The target is a YhcG N-terminal domain-containing protein from Chromatiaceae: MSEPNDLNDAPDRLLGELRGMITDAREQLAQTANAALTMLYWNLGSRLHREILGEKRAEYGTQIVAAVGRQLSGWLGSAFSEENLWRMIQFAEAFSSKPRRLTRR

The starting binder is a nanobody, numbered sequentially along its chain rather than by an antibody scheme: QVQLVESGGGLVQAGGSLRLSCAASGITLSSAINAWYRQDPGKQRALVARIFMKGSTYYDDSVKGRFTISRDNAKNTVHLQMNSLKPEDTAVYYCNAFDYREKTHYWGQGTQVTVSS

The site spans two helical stretches of the target and the loop from G54 to A58. The nanobody's CDR2 lies against target H49, I52 and L53 on one side and I89, Q90 and E93 on the other. Its CDR3 reaches target E59, T62, E82 and W86, while framework residues meet the loop at K56 and A58.

Nothing here has been measured: every structure and every outcome is a computed prediction. Each round makes one or two replacements in the baseline, meaning the best design so far.

Round 1. Does F52R, in CDR2, strengthen the predicted binding of the nanobody to the target?

Prediction: No, binding gets much weaker, and the baseline stays. Binder F52 rests against target H49, I52, L53, I89 and E93, but the arginine variant has no reliable modelled pose. This patch is largely nonpolar and probably accommodates a charged group poorly, even with E93 nearby.

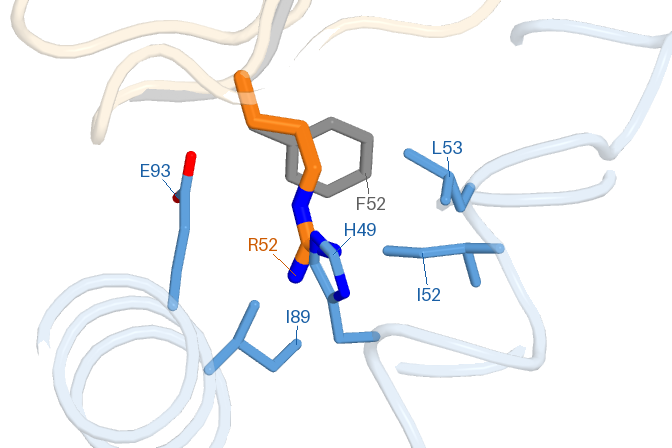
F52R overlaid on the earlier pose near target H49, I52, L53, I89 and E93, with the old side chain gray, the new one orange and target residues blue. Throughout, dashed lines are the polar contacts of just the one model drawn; a bond that most other predictions lack is treated as absent in the text.

Round 2. Is modelled binding diminished by K54D, also in CDR2?

Prediction: Yes, greatly diminished, so lysine stays. Binder K54 hydrogen-bonds to target E93 through its backbone and lies against E93 and A94. With aspartate, the nanobody cannot be placed with confidence. Repulsion between two neighbouring acidic groups may contribute.

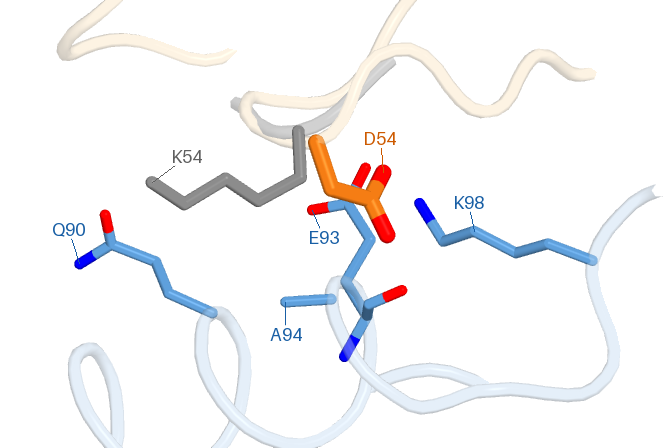
K54D overlaid on the earlier pose near target Q90, E93 and A94.

Round 3. Does the variant with K54L and S56T, both in CDR2, show enhanced predicted affinity over the baseline?

Prediction: No, diminished, and neither replacement is kept. Binder L54 preserves the lysine's contacts. T56 still bonds to target E93, but only touches target H49, with which serine forms a hydrogen bond. Elsewhere, binder M53 gains a backbone hydrogen bond to E93, and binder Y100 loses its bond to target Q90. The lost bonds may matter, though the cost cannot be assigned to either replacement.

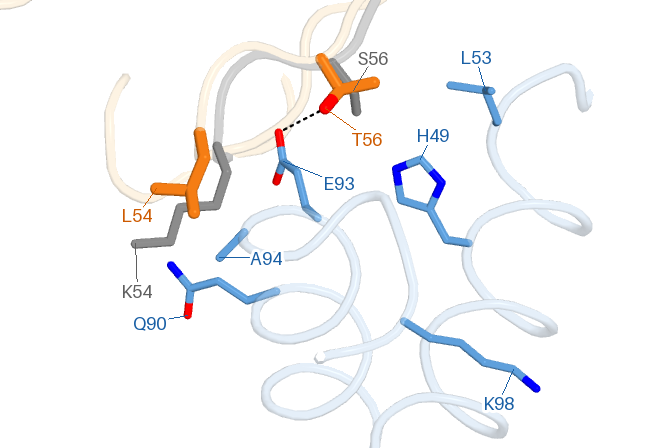
K54L and S56T near target H49, E93 and A94.

Round 4. Is H105L, in CDR3, expected to strengthen binding?

Prediction: Yes, it strengthens binding, and L105 enters the baseline. Binder H105 sits against target A58 and E59 and hydrogen-bonds to the A58 backbone and to T62. Leucine gives up both bonds and keeps the packing. A hydrogen bond helps only if it repays the cost of pulling polar groups out of water, so a nonpolar side chain may be the better cover for this spot.

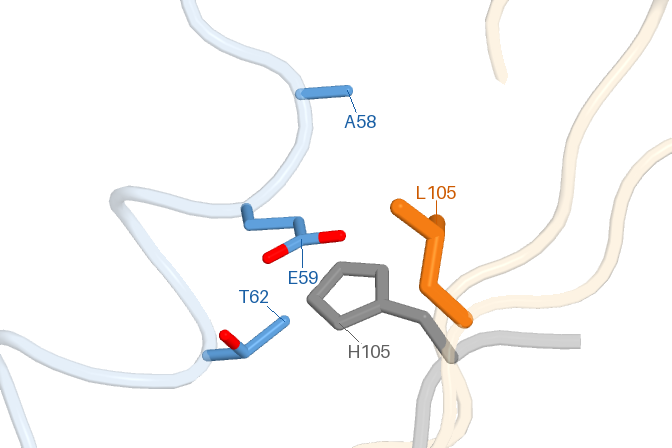
H105L near target A58, E59 and T62.

Round 5. Is predicted binding diminished in the CDR2 variant Y58R?

Prediction: Yes, sharply, and tyrosine is retained. The ring of binder Y58 lies over target L53 and G54, whereas arginine yields no trustworthy pose. A flat ring likely covers a leucine and a glycine better than a flexible, charged chain can.

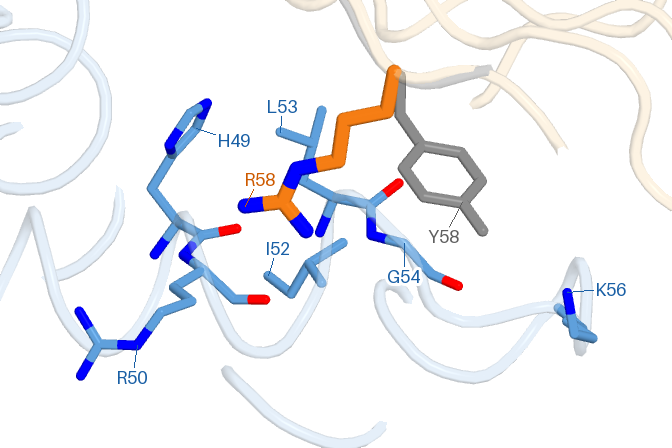
Y58R overlaid on the earlier pose near target L53, G54 and K56.

Round 6. Does the CDR2 variant S56Q show enhanced modelled affinity over the baseline?

Prediction: No, much diminished, so serine stays. Binder S56 hydrogen-bonds to target H49 and E93 through its side chain. Glutamine keeps the H49 bond and the backbone bond to E93, but loses the side-chain bond to E93, while binder F52 loses contact with target I89. Threonine also keeps only one of the two side-chain bonds, which suggests that the small serine best fits between these partners.

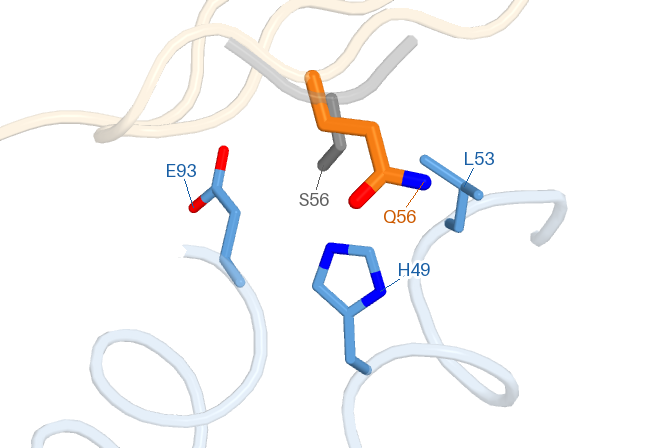
S56Q near target H49, L53 and E93.

Round 7. Does K54T, in CDR2, strengthen predicted binding?

Prediction: No, binding gets far weaker, and the replacement is dropped. Binder K54's backbone bond to target E93 and its packing against E93 and A94 give way to an uncertain pose. Threonine is neutral, so repulsion cannot be the whole story at this position. Its branching close to the backbone may suit the CDR2 turn poorly, but the contacts do not settle this.

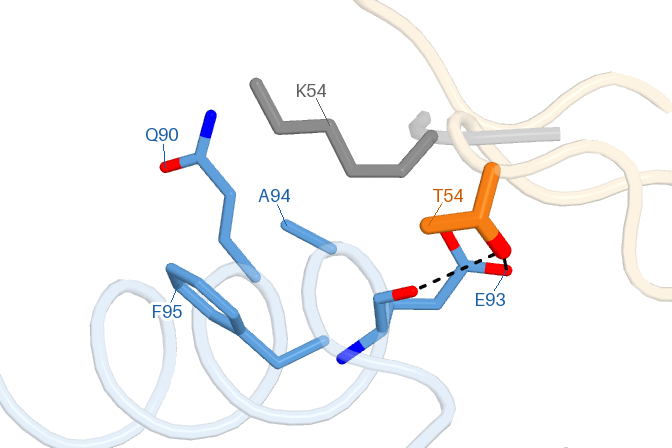
K54T near target Q90, E93 and A94.

Round 8. Is expected binding diminished when N96R and L105K are made together in CDR3?

Prediction: Yes, heavily, and both are discarded. Binder N96 only grazes target A58, and binder L105 rests on A58 and E59. No dependable pose emerges for the pair. Two long, positive side chains may crowd the small A58, despite the acidic E59 next door, though either replacement could be responsible.

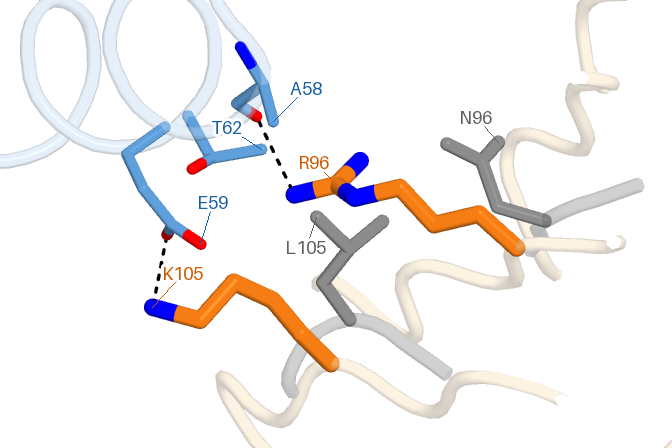
N96R and L105K near target A58, E59 and T62.

Round 9. Does the CDR2 variant R50Q show enhanced predicted affinity over the baseline?

Prediction: No, greatly diminished, and arginine remains. Binder R50 touches target L53 and hydrogen-bonds to the backbone of L53 and E55, where a helix runs into the loop. The glutamine variant cannot be positioned reliably. Carbonyls at the end of a helix welcome a positive hydrogen-bond donor, and glutamine is both shorter and uncharged.

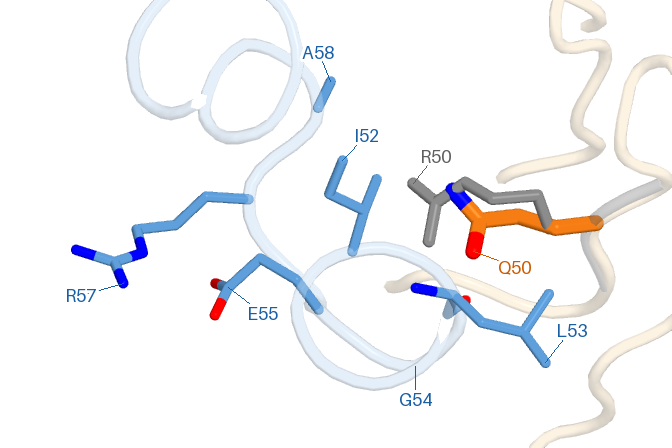
R50Q overlaid on the earlier pose near target I52, L53 and E55.

Round 10. Is R50V, at the same position, expected to strengthen binding?

Prediction: No, binding gets much weaker, leaving the baseline unchanged. Again the model finds no convincing pose. Valine is nonpolar, like the target L53 that binder R50 touches, but its short side chain cannot form the arginine's bonds to the target backbone. That loss is the likely cost.

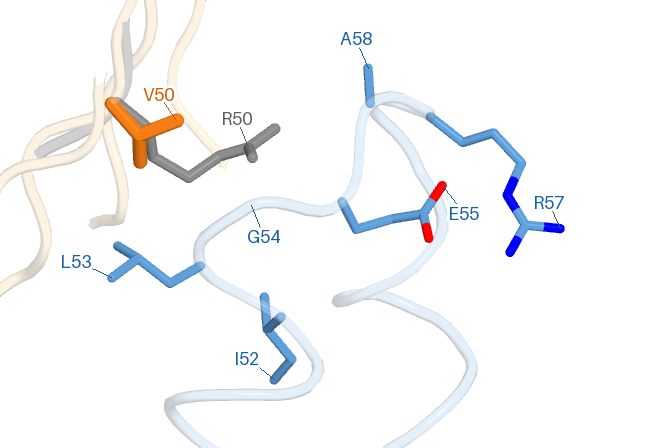
R50V overlaid on the earlier pose near target I52, L53 and E55.

Round 11. Is modelled binding diminished in the CDR2 variant carrying F52L and K54H?

Prediction: Yes, severely, and neither is carried forward. The replacements alter both binder F52, on the patch around target I52 and L53, and binder K54, beside target E93 and A94. The resulting pose is unreliable. Leucine may fit the patch badly, or histidine may disturb the turn, and this round cannot separate the two.

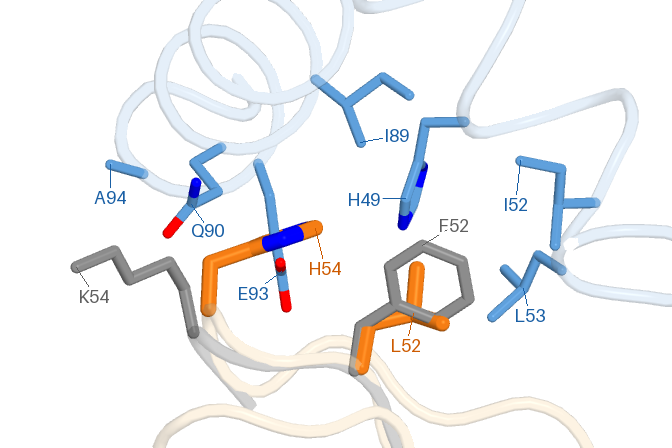
F52L and K54H overlaid on the earlier pose near target I52, L53, E93 and A94.

Round 12. Does the CDR2 variant R50N show enhanced computed affinity over the baseline?

Prediction: No, far lower, so binder R50 stays. Asparagine can donate hydrogen bonds, yet it too leaves the nanobody without a credible pose. Taken with glutamine and valine, this suggests that engaging the backbone of target L53 and E55 takes arginine's reach, its charge, or both.

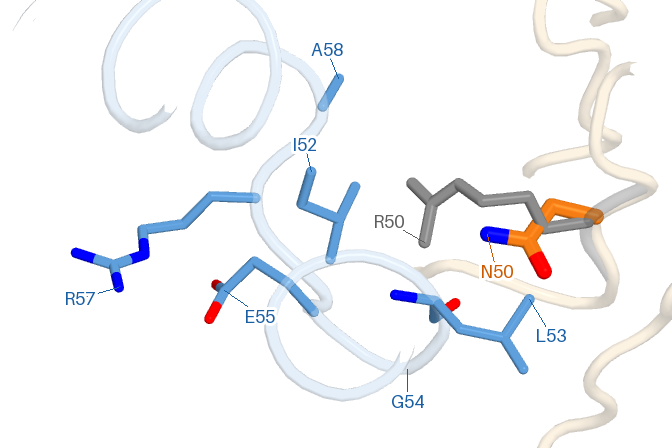
R50N overlaid on the earlier pose near target I52, L53 and E55.

Round 13. Do K54G in CDR2 and Y100W in CDR3 together strengthen predicted binding?

Prediction: Yes, they strengthen binding, and both join L105 in the baseline. Binder G54 gives up the lysine's packing but keeps the backbone bond to target E93, and glycine's flexibility may suit the turn. Binder Y100 touches target W86 and hydrogen-bonds to Q90. Tryptophan loses that bond and spreads across target E83, W86 and R87. Broader coverage could explain the gain, but this round alone credits neither replacement.

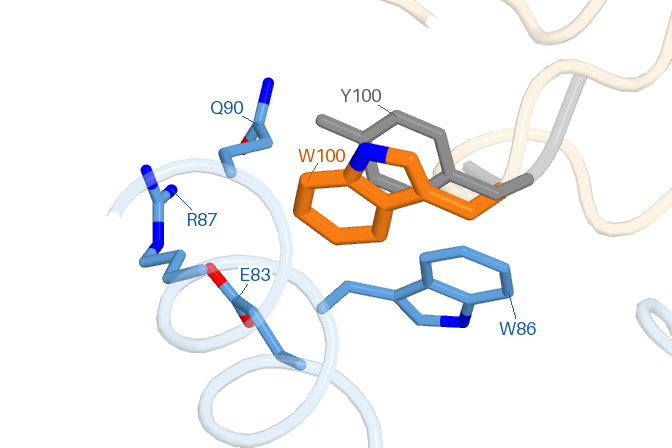
Y100W near target E83, W86, R87 and Q90.

Round 14. Is expected binding diminished in the CDR3 variant F98I?

Prediction: Yes, diminished, and phenylalanine is kept. Binder F98 presses against target T62 and W86, while isoleucine merely brushes A58 and T62. Binder R50, M53 and W100 also lose packing against target L53, W86 and E83, respectively. The smaller side chain seems unable to span the gap to W86, loosening the surrounding fit.

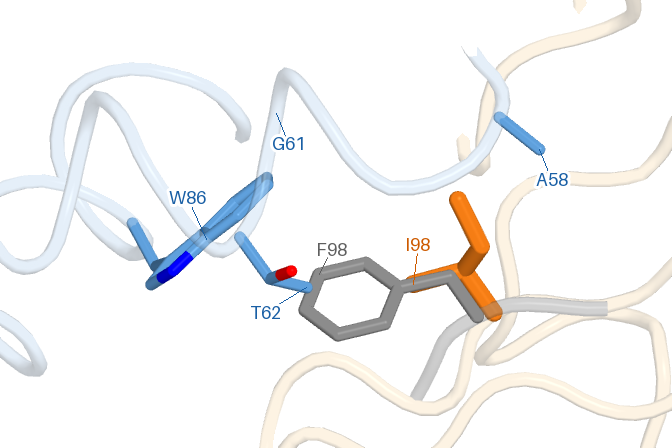
F98I near target A58, T62 and W86.

Round 15. Does the CDR3 variant K103Y show enhanced predicted affinity over the baseline?

Prediction: No, diminished, so lysine stays. Binder K103 forms a salt bridge with target E82, which tyrosine can only lean against, and binder M53 loses contact with target W86. An acidic side chain here probably gains more from an opposite charge than from a ring.

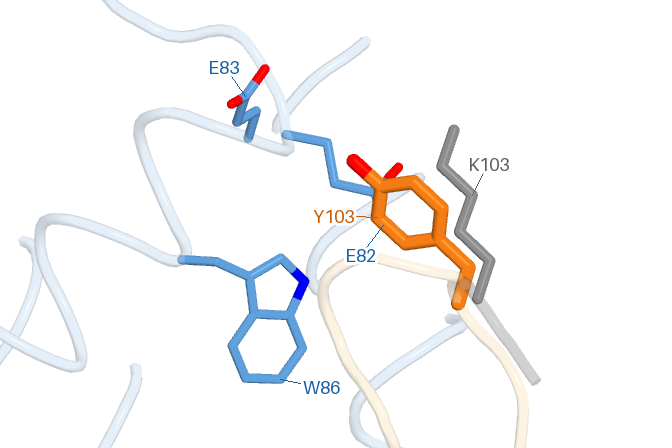
K103Y near target E82, E83 and W86.

Round 16. Are I33M in CDR1 and R50N in CDR2 together expected to strengthen binding?

Prediction: No, binding gets far weaker, and both are set aside. In the baseline, binder I33 touches target W86 and binder R50 bonds to the backbone of target L53 and E55. The variant has no well-defined pose. R50N alone has a similar effect in round 12, so little can be learned about methionine at position 33.

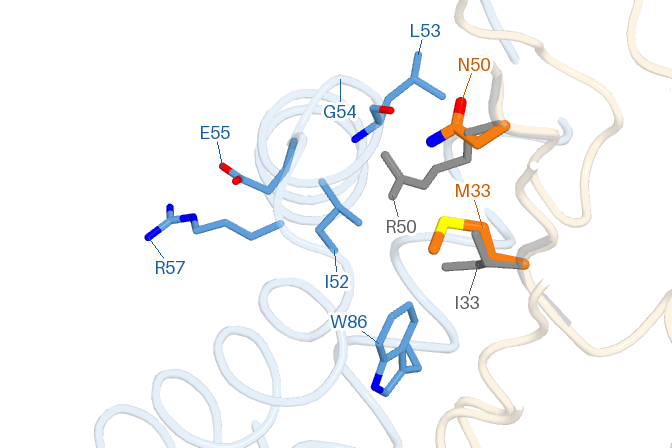
I33M and R50N overlaid on the earlier pose near target L53, E55 and W86.

Round 17. Is modelled binding diminished by W100Y, which restores the original CDR3 residue?

Prediction: Yes, diminished, and W100 stays. Tyrosine keeps contact with target W86 and regains the hydrogen bond to Q90, but leaves E83 and R87, while binder M53 loses its hold on W86. Because binder G54 is present in both designs, this isolates a benefit from tryptophan, whose wider ring appears to be worth more than that bond. The separate effect of K54G remains unknown.

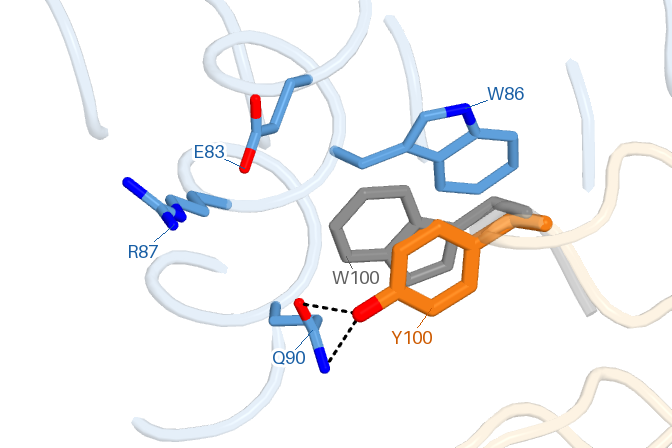
W100Y near target E83, W86, R87 and Q90.

Round 18. Does the CDR2 variant F52M show enhanced predicted affinity over the baseline?

Prediction: Yes, enhanced, and M52 enters the baseline. Methionine keeps the phenylalanine's contacts with target H49, I52 and L53 but not those with I89 and E93. Binder R50 gains a hydrogen bond to the backbone of target I52. Methionine is nonpolar, unlike arginine, and more flexible than phenylalanine or leucine, so it may cover the patch while letting R50 settle closer.

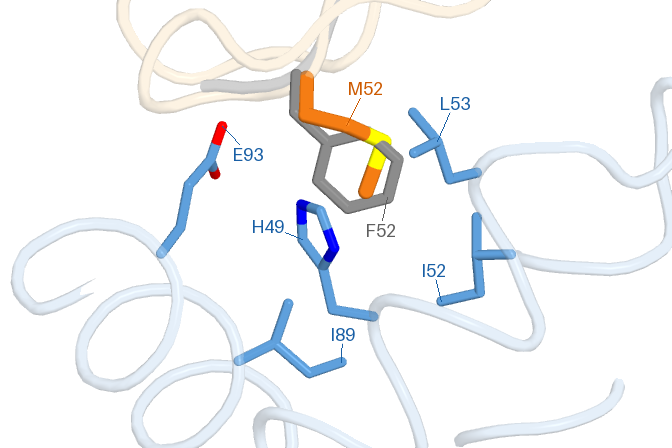
F52M near target H49, I52, L53, I89 and E93.

Round 19. Does G54D, in CDR2, strengthen predicted binding?

Prediction: No, binding gets much weaker, and glycine is retained. Binder G54 contributes a backbone hydrogen bond to target E93, and with aspartate the pose becomes uncertain, as in round 2. The acid may be repelled by E93 or, like threonine, may fit the turn poorly.

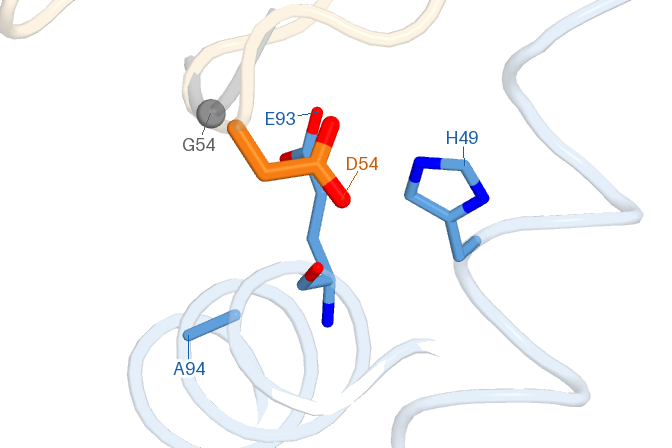
G54D overlaid on the earlier pose near target H49, E93 and A94.

The best design overall comes from round 18 and carries F52M, K54G, Y100W and H105L. Its interface is modelled with confidence, and it is predicted to bind far better than the starting nanobody.

Final sequence: QVQLVESGGGLVQAGGSLRLSCAASGITLSSAINAWYRQDPGKQRALVARIMMGGSTYYDDSVKGRFTISRDNAKNTVHLQMNSLKPEDTAVYYCNAFDWREKTLYWGQGTQVTVSS

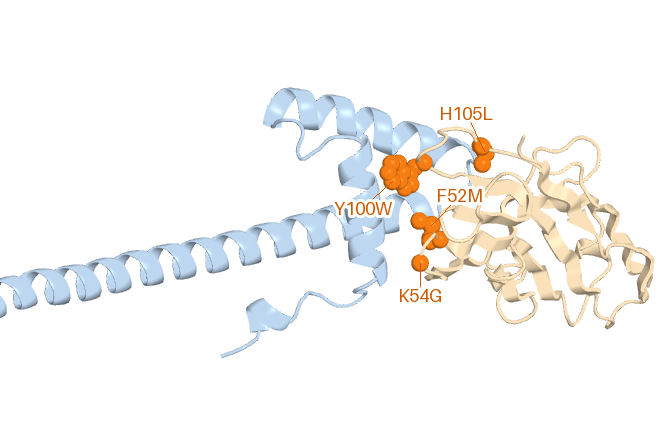
The whole final complex, with the target pale blue, the binder pale orange and the side chains that differ from the start as orange spheres.

For this target, the predictions favor a few well-placed polar groups set among nonpolar cover. In CDR2, they favor arginine at binder position 50 to engage the backbone of target I52, L53 and E55, methionine at 52 on the H49, I52 and L53 patch, and tyrosine at 58 over target L53 and G54. Target E93 is held by the backbone of binder positions 54 to 56 and by serine at 56, which also bonds to target H49. Glycine at 54 is compatible with this arrangement, though its own benefit is unproven.

In CDR3, they favor aromatic residues around target W86, namely phenylalanine at binder position 98 and tryptophan at 100, along with leucine at 105 against target A58 and E59. Lysine is preferred to tyrosine at 103, although its salt bridge to target E82 does not appear in the final model. Binder Y37, L47, D60 and W107 meet the target loop at K56 and A58, but no round tests them.

The predictions argue against shortening binder R50, placing arginine at 52 or 58, using aspartate or threonine at 54, enlarging S56, shrinking F98, or adding positive charges at 96 and 105 together. Nor do they reward every hydrogen bond: at binder positions 100 and 105, the favored side chains give up such bonds and rely on packing.